# Mutating an antibody against a coiled-coil protein

The starting design is an antibody Fv, a pair of heavy chain (HC) and light chain (LC) variable domains, modelled against a coiled coil domain-containing protein from Gammaproteobacteria.

Target sequence: MSKSRDQMVAAIKAQLDETNEMLDDLEKKASKASSDAQAKYEEQIAKLQKQSEEVQTKLTEMAKAGEESWRELLAEAEKMRDAFIHSINYFRSQL

Starting design: VH: EVQLVESGGGLVQPGGSLRLSCAASGYTIEYYWSNWVRQAPGKGLEWVGMILALLDFKRYNQKFKDRFTISVDKSKNTLYLQMNSLRAEDTAVYYCARSHVDPSNNSFDYWGQGTLVTVSS VL: DIQMTQSPSSLSASVGDRVTITCRASKTVSSYLAWYQQKPGKAPKLLIYSASSLQSGVPSRFSGSGSGTDFTLTISSLQPEDFATYYCQQYLVYPYTFGQGTKVEIK

A model of the two together, with the target as the first chain:
């Protein structure tokens, strides 16, 4: 009982958009941090931005994939999304 | 064959607006990052921003964010740069460039030939 | 913003010479580093991506090395068509930034 590829891409995209808004808020907070902390936060934000790009890459691969191959990519996309969300929440706990 | 063709450059007065186009062929534009890069006469390269149209994800060099807007028309396979409140320092050749979505290979593998924007009284 | 500083700004060389151009980032960019060649009146052309990976169709006399903050483009035996300006570019952190360029001229 699989959802269509487009439905699954849209669902993961919605979660990615929500998480990217959290990242944008963290970028704003980090820019207001003390000078001692800013370099550390900038490095962590760059890593989070690359994790977001990794999820976007996987979603793009799913959207391009044929019917049989996109389901294999779905599991990877869900793992990457979950890792990105976890990384965001961990970074928030450090502020 | 992958090809990118910019158009829409020209002479414009300070404070004016201009919309640049980049027609893509040989690939589906929405599946790749589409970048704008500019080069002032005799100067180096400056990244303006990018869009991944599939996901409507945009990133701008903050220097331009309040005056420049990047968009894609998927049905025309065409990238756009809307430039408002133009200044003399915006005078440059504007290039569009493609990059893969894979972050390890985000380099700009195909470029258009550029279109010249001149901002002058 | 990450500043990318190339050295030298220009150099003169003869056909057959080994040419080395360096690029230093103000903060680590890991291996998210590309090299481009630009001839007058032309768009840049990608040579090297991921610091050391040769782009398809680029001659093997071009090579890249380094990681972190210090990177090198090497042309093992300069050819007449290699006289151009070379740019490094980081793509780890927004905004993506380029070095100021290195012009390679005929001696």
């Amino acid at each position: 009982m699989s959802k269509s590829r487009d439905q699954m891409v849209a669902a993961i995209k919605a979660q990615l958009d929500e998480t990217n808004e959290m990242l944008d808020d963290l970028e704003k907070k980090a820019s207001k941090a003390s000078s001692d902390a800013q370099a550390k936060y900038e490095e962590q934000i760059a890593k989070l931005q690359k994790q977001s790009e990794e999820v976007q890459t996987k979603l793009t691969e799913m959207a391009k994939a044929g019917e049989e191959s996109w389901r294999e990519l779905l599991a990877e996309a869900e793992k990457m999304r979950d890792a990105f969300i976890h990384s965001i929440n961990y970074f928030r706990s450090q502020l | 064959e992958v090809q990118l063709v910019e158009s829409g450059g020209g002479l414009v007065q300070p404070g004016g607006s201009l919309r640049l186009s980049c027609a893509a062929s040989g690939y589906t534009i929405e599946y790749y990052w589409s970048n704008w890069v500019r080069q002032a006469p005799g100067k180096g390269l400056e990244w303006v921003g990018m869009i991944l149209a599939l996901l409507d994800f945009k990133r701008y060099n903050q220097k331009f964010k309040d005056r420049f807007t990047i968009s894609v028309d998927k049905s025309k396979n065409t990238l756009y740069l809307q430039m408002n409140s133009l200044r003399a320092e915006d005078t440059a050749v504007y290039y569009c460039a493609r990059s893969h979505v894979d972050p390890s290979n985000n380099s700009f593998d195909y470029w258009g030939q550029g279109t010249l924007v001149t901002v002058s009284s | 913003d990450i500043q990318m500083t190339q050295s030298p700004s220009s150099l003169s060389a003869s056909v057959g010479d080994r040419v080395t151009i360096t690029c230093r980032a103000s903060k680590t960019v890991s291996s998210y580093l590309a090299w481009y060649q630009q001839k007058p009146g032309k768009a840049p052309k990608l040579l090297i991506y991921s610091a050391s990976s040769l782009q398809s169709g680029v001659p093997s006399r071009f090579s890249g090395s380094g990681s972190g903050t210090d990177f090198t483009l090497t042309i093992s035996s300069l050819q007449p068509e290699d006289f151009a300006t070379y740019y490094c570019q980081q793509y780890l952190v927004y905004p993506y930034t380029f070095g100021q360029g290195t012009k390679v001229e005929i001696k």

Numbering is sequential along each chain rather than following an antibody scheme. Binder residues carry HC or LC, and all others belong to the target. Every structure and binding effect here comes from computation, not measurement.

The antibody lies mainly along the target helix running from E42 to K64. At one end, LC K27 forms a salt bridge with E42. Further along, LC Y32, LC Y91 and LC L92 gather around K50, and LC Y94 reaches Q49 and E53. The heavy chain's third loop covers E53 through T60, while its first and second loops cover Q56 through K64 and reach across to K13.

Each mutant is built on the best design so far, the incumbent, and compared with it. Its mutations carry forward only if it takes over that role.

## 1. HC Y31S/F57W/R59Y

HC Y31 rests against target T60 and K64, HC F57 lies on Q56, and HC R59 grazes D24. In this mutant, the predicted bond with the target is far weaker than in the starting design.

No reliable pose emerges. Serine may give up useful aromatic surface, or the bulkier rings may crowd the second loop, but these effects cannot be separated.

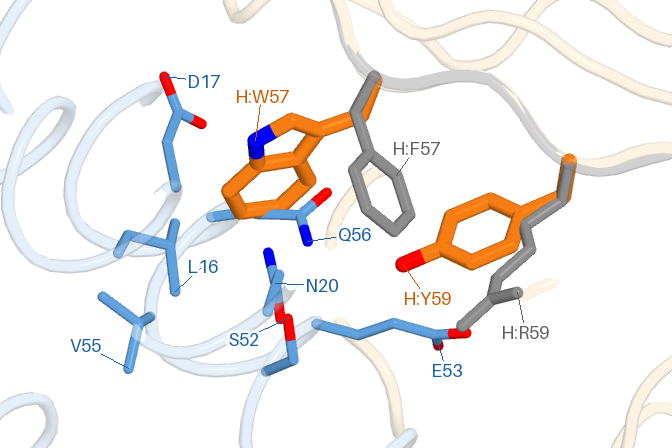
HC F57W/R59Y overlaid on the incumbent's pose near target N20 and Q56, with old side chains gray, new ones orange and target residues blue. Each close-up shows one of several predicted models, with close polar atoms joined by dashes; the text follows the consensus of the predictions, so the two can differ.

## 2. HC Y31D/V101I and LC Y32F

HC Y31 touches T60 and K64, and LC Y32 touches K50. HC V101 sits against T57 and T60, with a backbone hydrogen bond to T57. Once these mutations are made, the binder is expected to grip far more loosely.

Its placement becomes uncertain. Trading the HC Y31 ring for a small, charged aspartate is the most drastic change, making it a plausible cause.

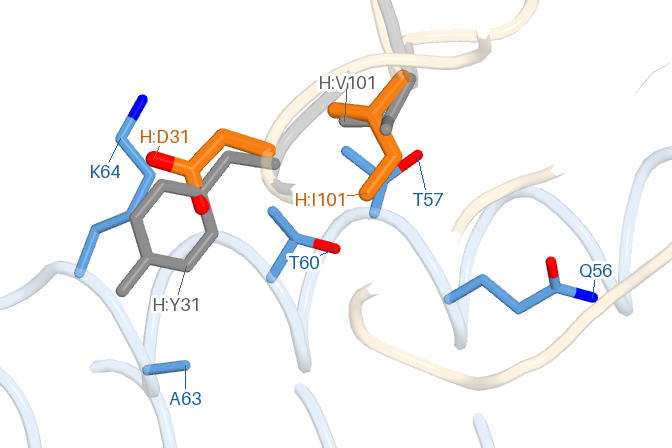
HC Y31D/V101I overlaid near target T57, T60 and K64.

## 3. HC L55I and LC Y94L

HC L55 nestles among K13, Q56 and L59, while LC Y94 leans on Q49 and hydrogen-bonds to E53. If this pair is introduced, binding is predicted to weaken sharply.

There is no dependable structure to inspect. Leucine lacks the hydroxyl that tyrosine offers E53, and isoleucine branches closer to the backbone than leucine, so either change could spoil the fit.

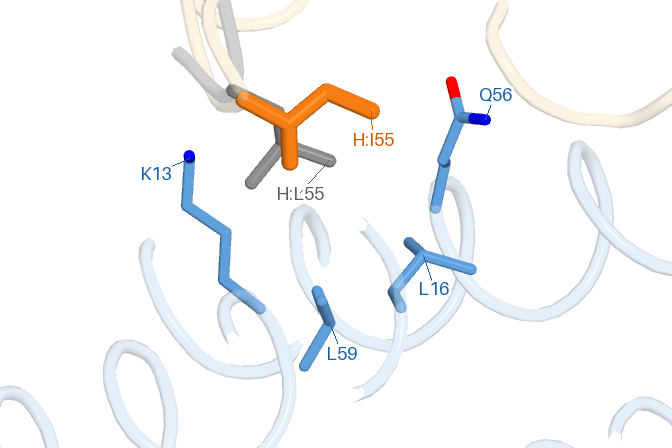
HC L55I overlaid near target K13, Q56 and L59.

## 4. HC L55D/D102L/N106Y

HC L55 contacts K13, Q56 and L59, whereas HC D102 only brushes T57, and HC N106 skims K50 and E53. These mutations severely compromise predicted affinity.

The complex has no convincing arrangement. Aspartate might seem a good partner for K13, but placing its charge beside hydrophobic L59 probably costs more than it returns.

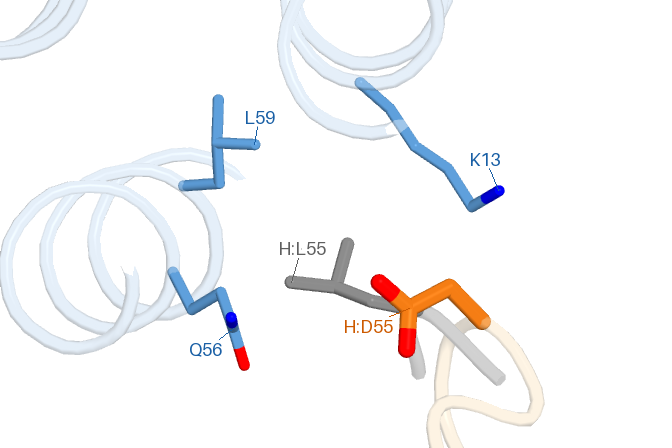
HC L55D overlaid near target K13, Q56 and L59.

## 5. HC W33R/V101I

HC W33 lies against Q56, and HC V101 meets T57 and T60. With these mutations in place, the modelled target is engaged better, and this mutant becomes the incumbent.

HC R33 now hydrogen-bonds to Q56, whose polar amide may suit arginine better than a large ring. HC I101 keeps valine's contacts, including the backbone hydrogen bond to T57, with a little more hydrophobic bulk. Elsewhere, LC K27 settles against E42 and LC Y94 loses its packing with Q49. Neither mutation can take sole credit.

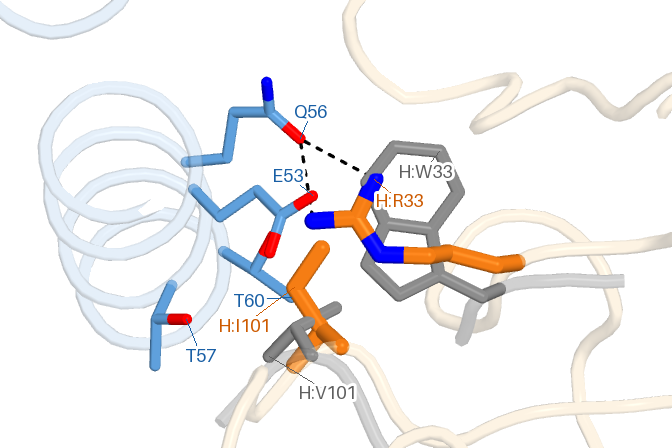
HC W33R/V101I beside target E53, Q56, T57 and T60.

## 6. HC L55Q/I101S

HC L55 fits against K13, Q56 and L59, and HC I101 covers T57 and T60. In this mutant, the computed bond with the target is much weaker than in the incumbent.

HC Q55 gains a backbone hydrogen bond with K13 and still touches Q56, but leaves L59. HC S101 retains only the backbone bond to T57, and HC L54 comes away from A63. The added hydrogen bond apparently cannot repay the lost nonpolar contact.

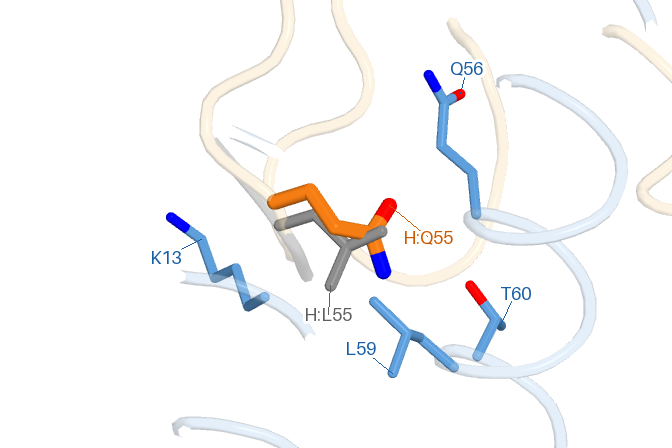
HC L55Q beside target K13, Q56 and L59.

## 7. HC L54Q/F57E

HC L54 covers T60 and A63, and HC F57 covers Q56. Once both are replaced, the binder is predicted to hold the target much more loosely.

No trustworthy pose results. Polar side chains are costly to pull out of water, so they probably substitute poorly for this loop's hydrophobic surface.

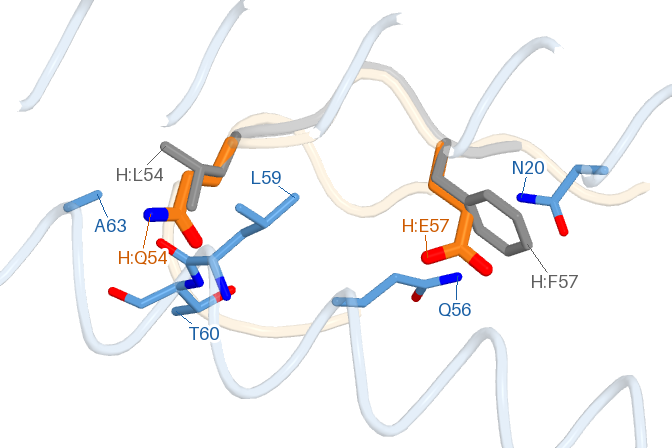
HC L54Q/F57E overlaid near target Q56, T60 and A63.

## 8. HC F57N and LC K27Y

HC F57 touches Q56, while LC K27 lies along E42 and forms a salt bridge with it. If these mutations are introduced, modelled binding falls steeply.

The binder's position is unresolved. Asparagine lacks a ring and tyrosine lacks a positive charge, so separate parts of the interface may loosen together.

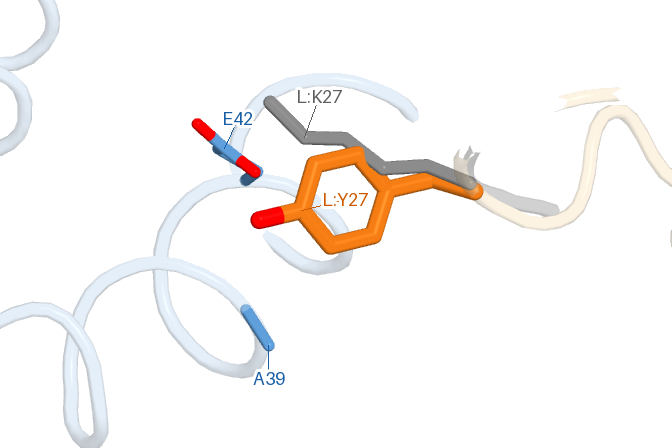
LC K27Y overlaid near target A39 and E42.

## 9. HC L52I/L54K and LC L92Q

HC L52 lightly touches Q56 and T60, HC L54 meets T60 and A63, and LC L92 rests on A46 and K50. The mutations greatly reduce expected affinity.

New contacts cannot be assigned reliably. Both HC L54 and LC L92 face a target alanine, whose methyl group likely favors leucine over a charged or polar neighbor.

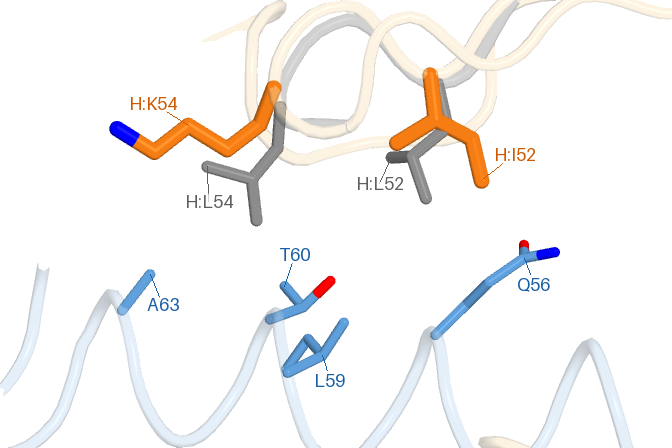
HC L52I/L54K overlaid near target Q56, T60 and A63.

## 10. HC L52H/R59K

HC L52 grazes Q56 and T60, and in this incumbent HC R59 forms a salt bridge with D24. With histidine and lysine in place, predicted engagement is far worse.

Without a credible pose, contacts cannot explain the loss. Lysine keeps the charge but may lack arginine's reach, while histidine could disturb the loop's shape.

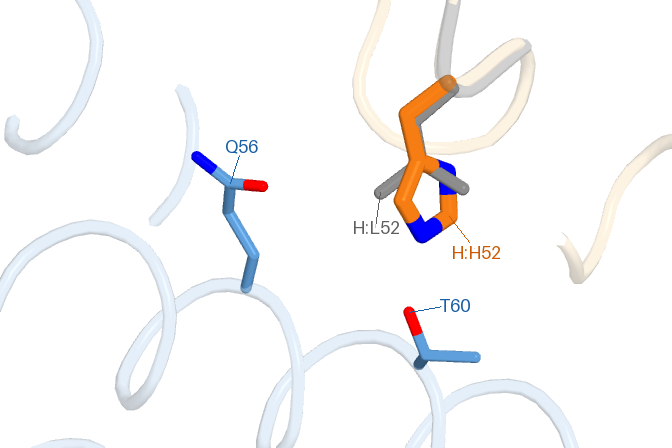
HC L52H overlaid near target Q56 and T60.

## 11. LC S30R/L92F

LC S30 has no consistent contact with the target, while LC L92 lies over A46 and K50. In this mutant, the predicted bond is stronger than in the incumbent, so both mutations carry forward.

LC F92 covers the same residues, and LC R30 finds no regular partner. Nearby, LC Y94 regains its packing with Q49 and adds a backbone hydrogen bond to it. Phenylalanine's broad face may fit better over the alanine and the lysine's hydrocarbon stem, although its effect is not isolated.

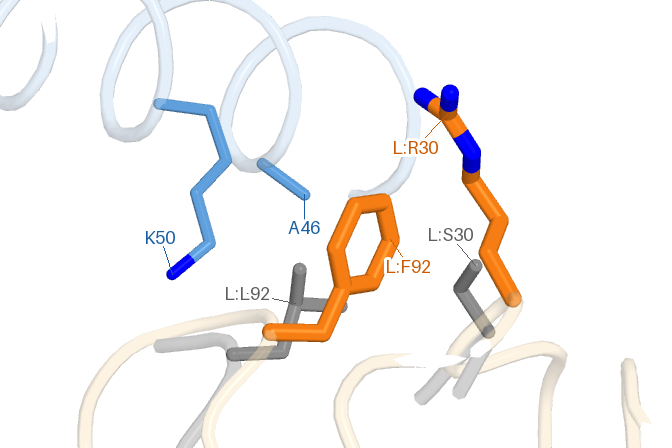
LC S30R/L92F with target A46 and K50.

## 12. HC T28N/N105D and LC V93S

Neither HC T28 nor HC N105 touches the target consistently, and LC V93 sits against A46. Once these mutations are made, the binder is expected to grip more tightly, making this the new incumbent.

HC N28 and HC D105 still lack stable target contacts, and LC S93 only skims A46 and Q49. These contacts do not explain the gain, which may come indirectly from loop shape or charge.

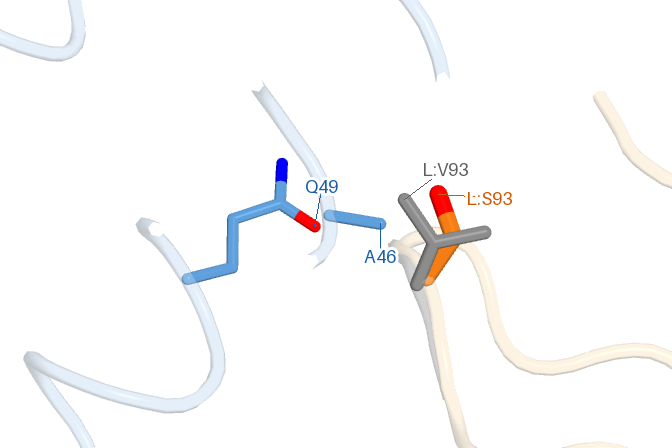
LC V93S beside target A46 and Q49.

## 13. HC I101S and LC K27R/R30Y

HC I101 touches T60 and has a backbone hydrogen bond to T57. LC K27 pairs with E42, and LC R30 now lies against K47 despite their shared positive charge. If these mutations are introduced, computed binding weakens greatly.

The binder adopts a different pose. LC R27 forms a salt bridge with D24 but presses against positively charged K28, while LC Y30 hydrogen-bonds to E27 and touches Q49. HC S101 has no lasting contact. The new interactions seem a poor exchange for the original arrangement.

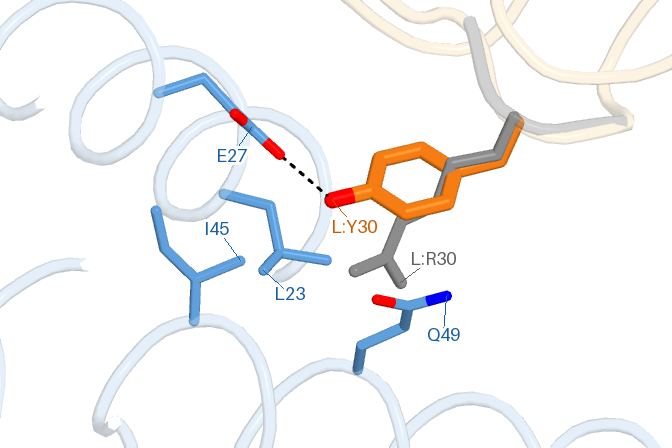
LC R30Y near target E27 and Q49, with the old binder overlaid on the mutant's pose.

## 14. LC R30Q/Y32F/Y94L

LC R30 adjoins K47, and LC Y32 rests on K50. LC Y94 lies against Q49, with a backbone hydrogen bond to it, and also hydrogen-bonds to E53. These mutations compromise predicted affinity.

LC Q30 only brushes K47, LC F32 stays on K50, and LC L94 keeps the Q49 interactions. However, the bond to E53 disappears and LC F92 slips off K50. Those losses probably outweigh any relief from charge repulsion.

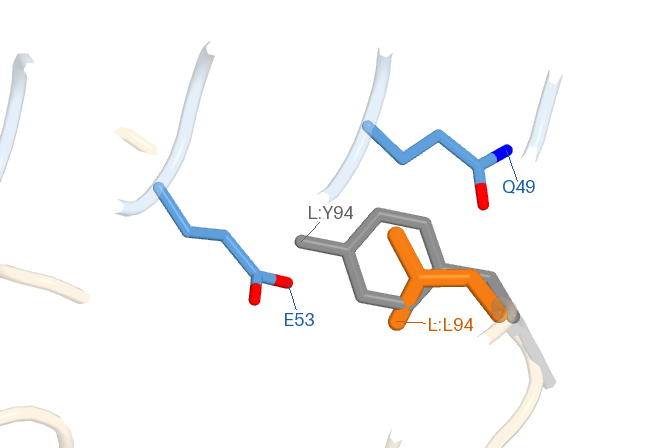
LC Y94L beside target Q49 and E53.

## 15. HC I101V and LC F92N

HC I101 meets T57 and T60, while LC F92 now spreads across E43, A46, K47 and K50. With these mutations in place, the target is expected to be engaged far worse.

No clear pose emerges. Valine supports a bound pose in the starting design, so suspicion falls mainly on the small, polar asparagine, which is unlikely to cover the same surface as phenylalanine.

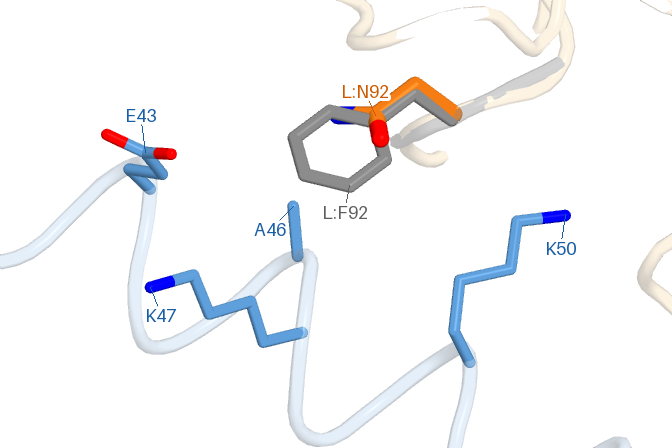
LC F92N overlaid near target E43, A46, K47 and K50.

## 16. HC L55S/D102H and LC Y96E

HC L55 sits among K13, Q56 and L59, HC D102 grazes T57, and LC Y96 hydrogen-bonds to E53. In this mutant, the modelled bond is far weaker than in the incumbent.

The bound geometry is uncertain. Serine likely leaves the leucine's space underfilled, and glutamate would bring a negative charge toward the already negative E53.

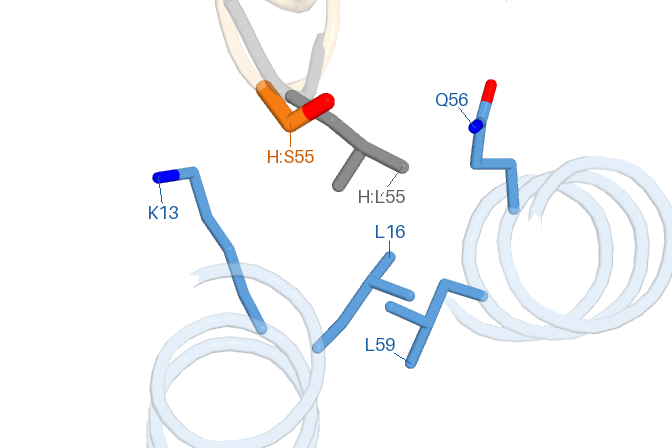
HC L55S overlaid near target K13, Q56 and L59.

## 17. LC Y91N/Y96R

LC Y91 makes a backbone hydrogen bond with K50, and LC Y96 bonds to E53. Once both are mutated, the predicted grip is much looser.

Arginine could in principle pair with E53, but no reliable pose supports that idea. These tyrosines may also shape their loop, so even a backbone contact could depend on them.

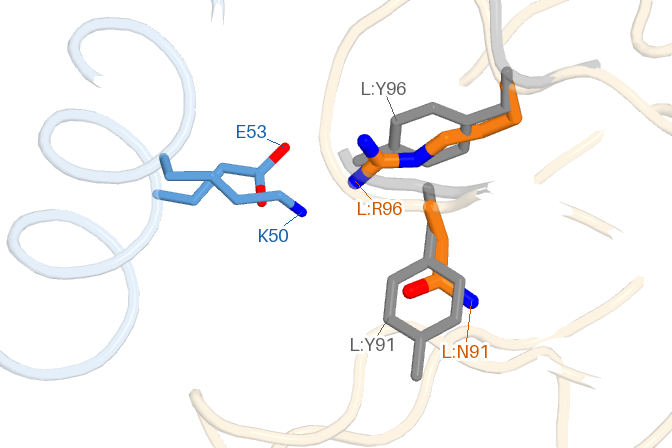
LC Y91N/Y96R overlaid near target K50 and E53.

## 18. HC Y32I/P103R

HC Y32 makes glancing contact with K64, and HC P103 fits against E54 and T57. If this pair is introduced, binding is predicted to drop sharply.

The binder has no well-defined placement. Although nearby glutamates might attract arginine, proline's compact, rigid ring may matter more for holding the loop against the helix.

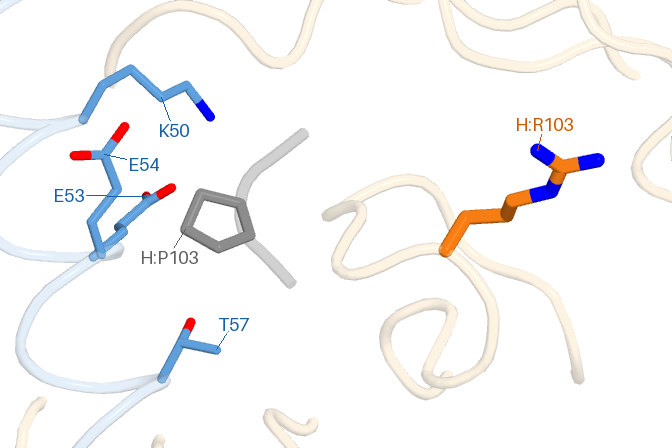
HC P103R overlaid near target E53, E54 and T57.

## The resulting design

The best design is mutant 12, which carries HC T28N/W33R/V101I/N105D and LC S30R/L92F/V93S, accumulated from mutants 5, 11 and 12. It is predicted to bind far better than the starting design, and its interface is modelled with confidence.

Final design: VH: EVQLVESGGGLVQPGGSLRLSCAASGYNIEYYRSNWVRQAPGKGLEWVGMILALLDFKRYNQKFKDRFTISVDKSKNTLYLQMNSLRAEDTAVYYCARSHIDPSDNSFDYWGQGTLVTVSS VL: DIQMTQSPSSLSASVGDRVTITCRASKTVRSYLAWYQQKPGKAPKLLIYSASSLQSGVPSRFSGSGSGTDFTLTISSLQPEDFATYYCQQYFSYPYTFGQGTKVEIK

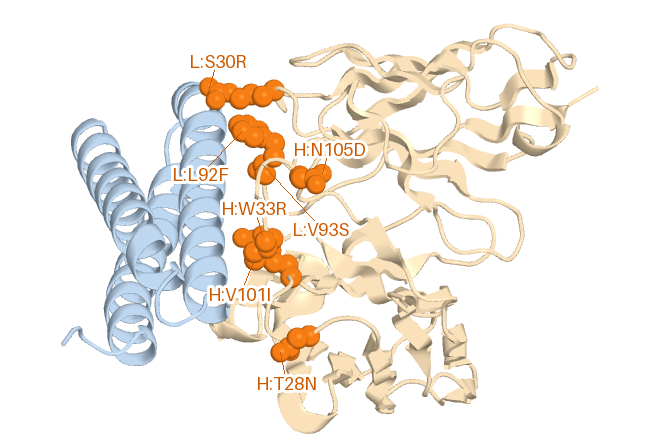
The whole final complex, with the target pale blue, the binder pale orange and side chains that differ from the start as orange spheres.

## What this target wants

Every mutant combines several changes, so preferences at single positions remain inferences. The predictions favor hydrophobic coverage along the helix: leucine at HC 54 over T60 and A63, leucine at HC 55 among K13, Q56 and L59, and isoleucine at HC 101 against T60. They also favor rings, with HC Y31 on T60 and K64, HC F57 on Q56, compact HC P103 on E54 and T57, and aromatic LC Y32 and LC F92 around K50.

Around that surface, the predictions favor well-placed polar partners. HC R33 hydrogen-bonds to Q56 and the backbone of E53, while LC Y94 and LC Y96 offer hydroxyls to E53. Positive charges at LC K27 and HC R59 meet E42 and D24, and backbone hydrogen bonds tie the loops to Q49, K50 and T57.

The predictions disfavor small, polar or charged replacements at the hydrophobic positions, especially HC 54, HC 55, HC 57, HC 101 and LC 92, as well as losing the tyrosines that face E53. Even conservative swaps such as HC L55I and HC R59K appear in mutants with far weaker predicted binding, which argues for preserving side-chain shape and reach along with chemistry.